Interviewer: One asparagine stands out on the target, lying on a helix where the antibody's heavy-chain loops converge. The target is a hemerythrin family protein from Christensenella, possibly just one domain of it.

Target sequence: MIDSEHRQLFQAISNLLDACSQGKGRTQIETTIQFLNNYVGKHFSGEERLQMESKYSDYPAHKRFRDGYKQKMAQVTNELTVNGVNVSSVDKVNEAAGLLVAHIHTEDKRLA

Starting antibody Fv, numbered sequentially along each chain: VH: EVQLLQSGAELVRPGALVKLSCKASGFIYTGNFIHWVKQRPEQGLEWFGWIILNYGIAIYDPKFQGKASITADTSSNTAYLQLSSLTSEDTAVYYCAGSQLIGTGLQYWGQGTSVTVSS VL: DVLMTQTPLSLPVSLGDQASISCRSSQSVDEKYTLTFFEWYLQKPGQSPKLLIYKISNRASGVPDRFSGSGSGTDFTLKISRVEAEDLGVYYCFQFRDGLGTFGGGTKLEIK

The predicted pose of the binder on its target:
Amino acid sequence: MIDSEHRQLFQAISNLLDACSQGKGRTQIETTIQFLNNYVGKHFSGEERLQMESKYSDYPAHKRFRDGYKQKMAQVTNELTVNGVNVSSVDKVNEAAGLLVAHIHTEDKRLA
Amino acid sequence: EVQLLQSGAELVRPGALVKLSCKASGFIYTGNFIHWVKQRPEQGLEWFGWIILNYGIAIYDPKFQGKASITADTSSNTAYLQLSSLTSEDTAVYYCAGSQLIGTGLQYWGQGTSVTVSS
Amino acid sequence: DVLMTQTPLSLPVSLGDQASISCRSSQSVDEKYTLTFFEWYLQKPGQSPKLLIYKISNRASGVPDRFSGSGSGTDFTLKISRVEAEDLGVYYCFQFRDGLGTFGGGTKLEIK
């Protein structure tokens, strides 16, 4: 379950980065961002339940990261709504992708 | 214009520690990614890690974890590579390479820093 | 771990010939839910590597249209339609997968 959800998330991020780099229209970018926000929300909620059920000792730190990431994605959504696709919004999407890759890479090692 | 400027050549003894720098300038995006690549004499390219410069979060090839430490100073837009417990196997040119957008390749390369571990 | 196998190791050509360099990855770039990217680099003697192709087939800025990349799954090809003197050097394939990069062993393009 966790591996499958991580892979779905990576595909969504890849599609978003492709759309941003190709200068695709605002509607497709917004649709992709909304999908990503919903998917990330589901993914992080699943991780929290598994960590609480296993009494994972580093749960508070991981919760802080997940909450911060949700806030970052809200900022990305707001930037796209106010300013559309531009240097600032692409920068935020790129930053979020990098942080997510780092998080999943670190979390998979610790949970395995 | 995007530039990566690396520190100068190093001649060091076995067992020593060296710290190399890679100063980034001209990037449009603040979510910069700096990668480190090793090339031993007459050998190919070997990637061993990257850092999200703005956050100081580094990810390593497992083979280099413990040998290499990748850090950043965001106030100076500088990435650092620290190599420890040097042996002749560490004699190489070390490149930093930059990507502004994940998935668009390593577009920018430093000039390389030669590290020679003399026995 | 990803293994990238390039063939041939050395490719002697005459100027004006077509050249073809192959790369095989042990991990598919088409694997669902995996964040992965495939690239080609050229390193000329005494120089830093240079990006030629990103995302399998997109030429980087300033790369002549005689260079083309293709492939899917585990098998990738770089073609040079008319080799020029400035094309000589060592070519590397590269996969960036889930936050980790791997270079192929290189193919030396040299005059016959």

What surrounds that asparagine?

Designer: It is target N94. The heavy chain covers it and nearby D91, E95 and G98, while the light chain lies over target R7, F10 and S14. All complexes here are modelled, so every outcome is a prediction, not a measurement.

Interviewer: What does the first step, heavy G103W, do?

Designer: The modelled interface improves greatly. This CDR-H3 glycine has no stable contact, whereas tryptophan rests against target L17, S21, V90 and N94. Its broad ring probably fills vacant, partly hydrophobic space between helices. This becomes the template, the design that the next mutation builds on.

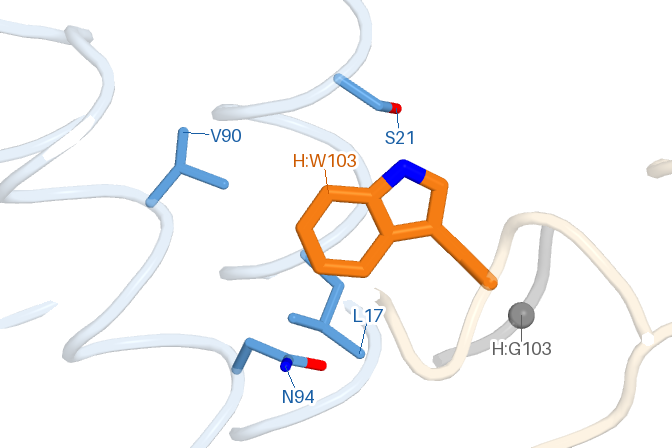
Heavy G103W beside target L17, S21, V90 and N94, with the old side chain gray, the new one orange and target residues blue. In every panel, a dashed line is a polar contact in that particular model; only those that persist from model to model count as bonds in the text.

Interviewer: And heavy Y29R + light G99Y?

Designer: The modelled interaction gets weaker. In CDR-H1, arginine keeps the tyrosine's contact with target D91 but loses V87. In CDR-L3, tyrosine reaches target F10, V101, H105 and D108, where glycine only grazes the surface, yet neighboring light L100 loses H105. The added bulk may displace existing contacts, though either mutation could be responsible. The template stays.

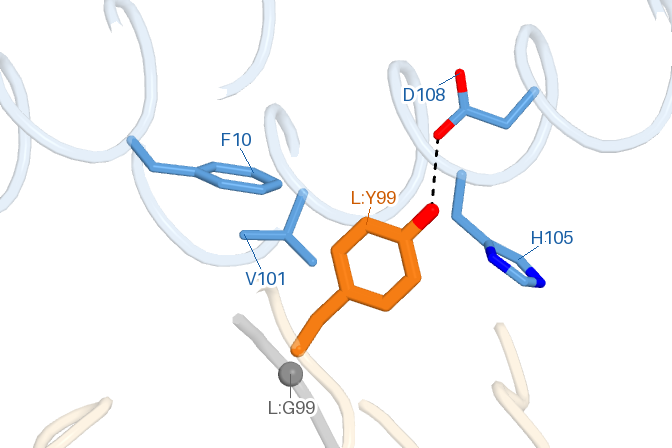
Light G99Y with target F10, V101, H105 and D108.

Interviewer: What about light L35I, in CDR-L1?

Designer: The modelled interface deteriorates. Leucine lies against target F10, I13 and S14; isoleucine keeps F10 and finds V101 but gives up the other two. Branching closer to the backbone seems to fit this spot less well, despite similar hydrophobicity. Leucine is retained.

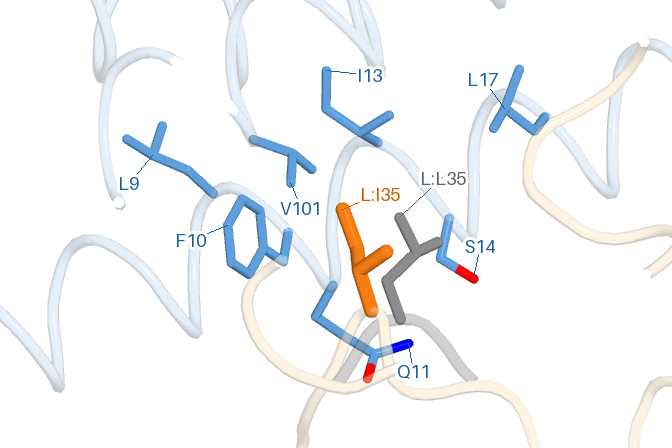
Light L35I among target F10, I13, S14, L17 and V101.

Interviewer: How does heavy T30Y + light Y33D fare?

Designer: It gives a weaker modelled interaction, so neither is kept. Heavy position 30, in CDR-H1, loses its side-chain hydrogen bond to target D91 but holds the backbone one. In CDR-L1, tyrosine touches target R7, Q8 and Q11, with backbone bonds to R7 and Q11. Aspartate merely touches R7, forming no salt bridge despite the opposite charge. The two effects cannot be separated.

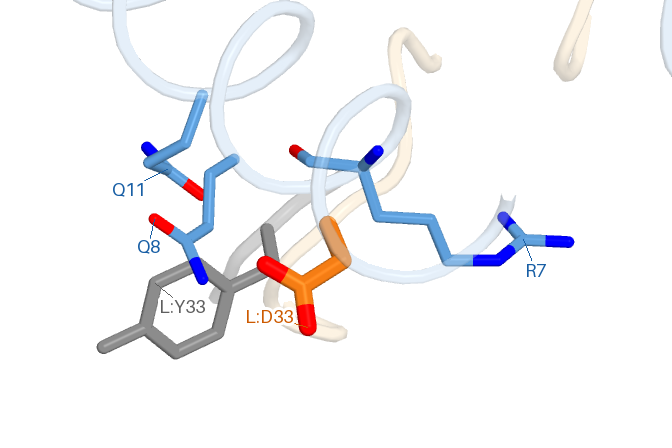
Light Y33D near target R7, Q8 and Q11.

Interviewer: Next is light Y33G + light D98N.

Designer: The modelled interaction gets stronger, and both enter the template. Glycine gives up the tyrosine's packing but preserves the backbone bond to target Q11. In CDR-L3, asparagine loses the aspartate's salt bridge to target R7, keeps F10 and the backbone bond to H105, and adds I2. The contacts don't readily explain the gain, but the tyrosine ring is evidently dispensable in this pairing.

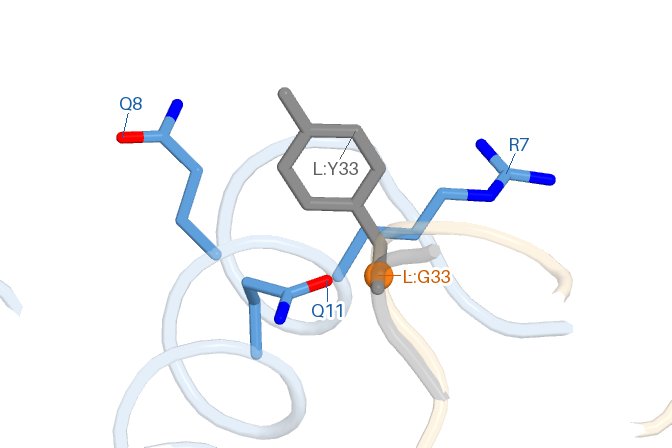
Light Y33G near target R7, Q8 and Q11.

Interviewer: What happens with heavy T30G + light F37G?

Designer: The modelled interface deteriorates sharply, and the template is unchanged. Heavy position 30 loses its side-chain bonds to target D91 and E95. Light F37 only brushes target L17, but with both glycines in place, heavy W103 loses L17 and S21. The phenylalanine may support CDR-H3, or the glycines may loosen the loops.

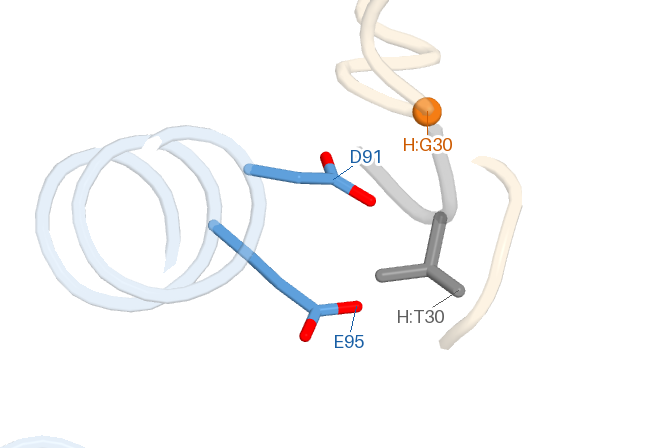
Heavy T30G with target D91 and E95.

Interviewer: And heavy F33Y, in CDR-H1?

Designer: The modelled interaction is essentially unchanged. Both rings sit against target N94 and G98, and tyrosine adds hydrogen bonds to N94's side chain and backbone. Those may only repay the cost of taking polar groups out of water. Phenylalanine stays.

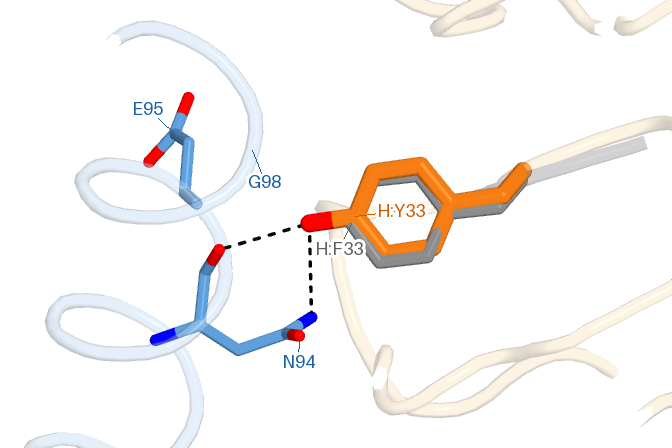
Heavy F33Y beside target N94, E95 and G98.

Interviewer: What does heavy Y55I do in CDR-H2?

Designer: The modelled interaction gets weaker. Tyrosine packs against target E95 and L99 and hydrogen-bonds to E95; isoleucine holds only L99. A purely hydrocarbon side chain cannot bond to the glutamate, which probably explains the decline. The template keeps tyrosine.

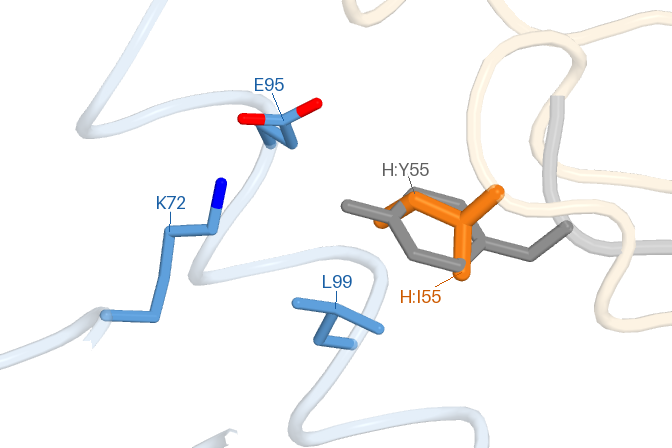
Heavy Y55I with target K72, E95 and L99.

Interviewer: How about heavy T30I alone?

Designer: The modelled interface holds level, and threonine remains. Isoleucine loses the side-chain bonds to target D91 and E95 but keeps the backbone bond to D91, while heavy G31 gains one to target N94. So the hydroxyl looks optional, and its loss alone is unlikely to explain the earlier setbacks involving this position.

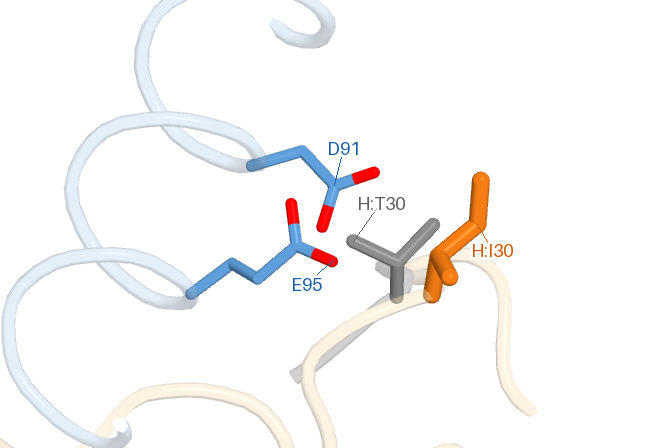
Heavy T30I with target D91 and E95.

Interviewer: What comes of heavy L101G + heavy I102F, both in CDR-H3?

Designer: The modelled interface improves, making this the template. Glycine surrenders the leucine's packing against target V90 and N94. Phenylalanine loses the isoleucine's backbone bond to N94 but extends from target L17 to A97, G98 and V101. Small alanine and glycine residues leave room on a helix for a ring, and shrinking heavy position 101 may help it settle. Credit belongs to the pair.

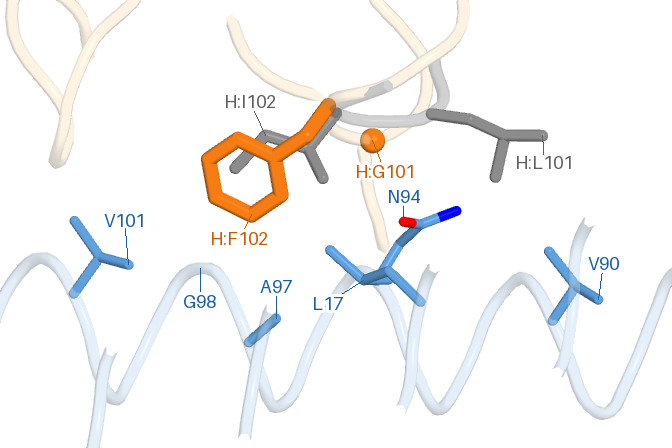
Heavy L101G + heavy I102F with target L17, V90, N94, A97, G98 and V101.

Interviewer: And heavy Y55H?

Designer: There is no real change in the modelled interaction. Histidine keeps the E95 hydrogen bond and the packing against target E95 and L99, losing only a bond that tyrosine now makes to target K72. Together with the isoleucine result, this suggests a polar ring reaching E95 is what counts. The template is left alone.

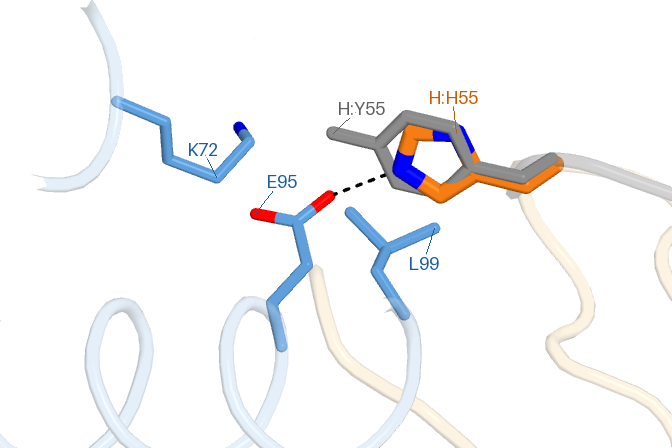
Heavy Y55H with target K72, E95 and L99.

Interviewer: What about light T34V + light N98G?

Designer: The modelled interaction gets much weaker, and both are dropped. Threonine and valine alike only skim the target from CDR-L1. Glycine loses the asparagine's packing against target F10 and its backbone bond to H105, and light L35 slips off target I13. A more flexible CDR-L3 is a plausible cause, though valine may contribute.

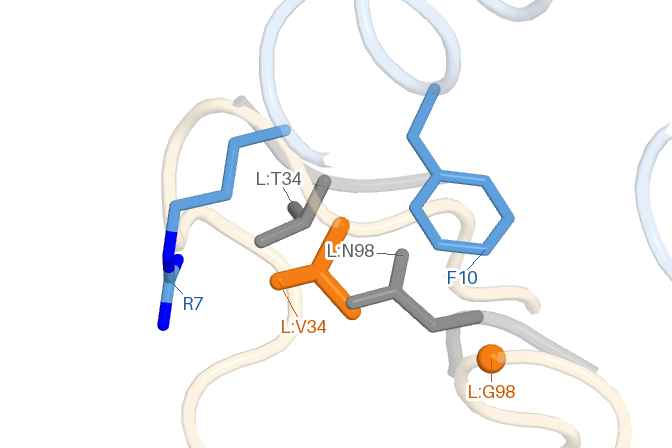
Light T34V + light N98G near target R7 and F10.

Interviewer: How does heavy N32F turn out?

Designer: The modelled interface improves, and the mutation joins the template. Neither residue at this CDR-H1 position makes a lasting target contact. Elsewhere, heavy F102 gains a backbone bond to target N94, and heavy W50 loses target G98. The effect is presumably indirect, perhaps through loop packing; the contacts don't settle it.

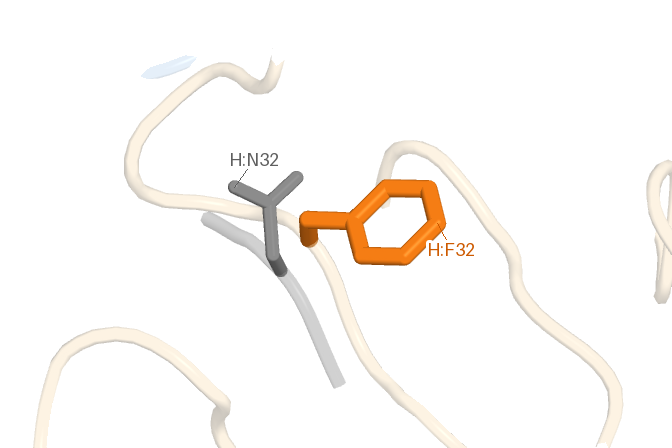
Heavy N32F, with no target residue close enough to be drawn.

Interviewer: And heavy T30N + heavy N54S?

Designer: The modelled interaction stays about the same, so the template does too. At heavy position 30, asparagine loses the threonine's side-chain bonds but keeps the backbone bond to target D91 and contact with E95. In CDR-H2, serine gives up only a glancing contact with E95. Neither original side chain appears essential.

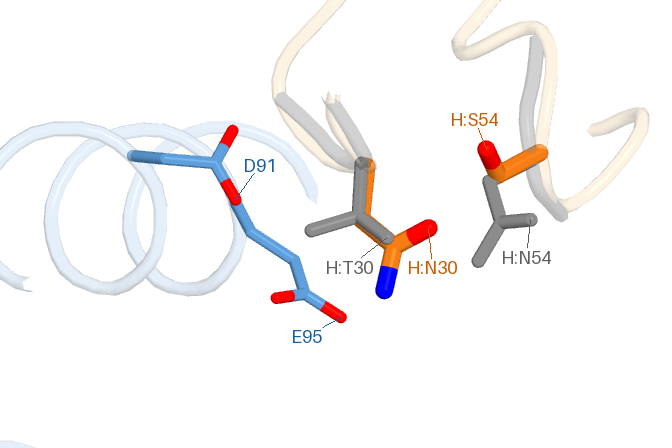
Heavy T30N + heavy N54S near target D91 and E95.

Interviewer: What does heavy W103Y + light L35H do?

Designer: The modelled interface deteriorates greatly, and neither is adopted. Tryptophan spans target L17, C20, S21, V90 and N94; tyrosine keeps only L17 and turns to hydrogen-bond with D18. Histidine retains the leucine's contacts with target F10, I13, S14 and L17. The lost tryptophan packing is the likelier cause, but a polar ring in that hydrophobic light-chain spot could also be costly.

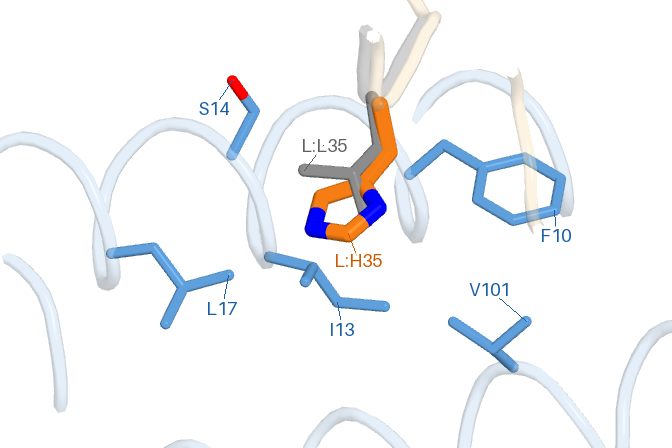
Light L35H among target F10, I13, S14, L17 and V101.

Interviewer: Which design is best overall?

Designer: The one carrying heavy N32F + L101G + I102F + G103W and light Y33G + D98N. Its modelled interaction is much stronger than the starting design's, and the interface is predicted with confidence.

Final sequence: VH: EVQLLQSGAELVRPGALVKLSCKASGFIYTGFFIHWVKQRPEQGLEWFGWIILNYGIAIYDPKFQGKASITADTSSNTAYLQLSSLTSEDTAVYYCAGSQGFWTGLQYWGQGTSVTVSS VL: DVLMTQTPLSLPVSLGDQASISCRSSQSVDEKGTLTFFEWYLQKPGQSPKLLIYKISNRASGVPDRFSGSGSGTDFTLKISRVEAEDLGVYYCFQFRNGLGTFGGGTKLEIK

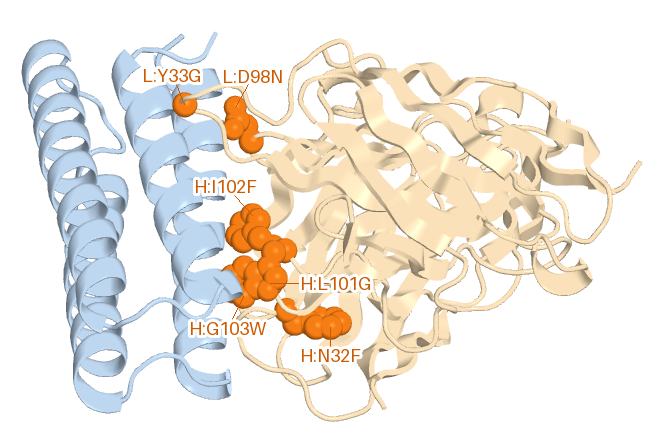
The whole final complex, target pale blue and binder pale orange, with side chains that differ from the start as orange spheres.

Interviewer: So what does this target want from a binder?

Designer: The predictions favor large aromatics in CDR-H3: tryptophan at heavy 103 across target L17, S21, V90 and N94, and phenylalanine at heavy 102, alongside glycine at 101, over target A97, G98 and V101. They favor a polar ring at heavy 55 for target E95, and leucine at light 35 for target F10, I13 and S14. Asparagine at light 98, paired with glycine at light 33, suits the surface around target F10 and H105. Heavy 32 benefits from phenylalanine without direct contact, while heavy 30 tolerates some variety, its backbone bonding to target D91.

They disfavor isoleucine at heavy 55 or light 35. Replacing heavy W103, or putting glycine at light 37 or 98, also looks risky, although that evidence comes from paired mutations. An extra hydrogen bond alone is no assurance of a better modelled interface.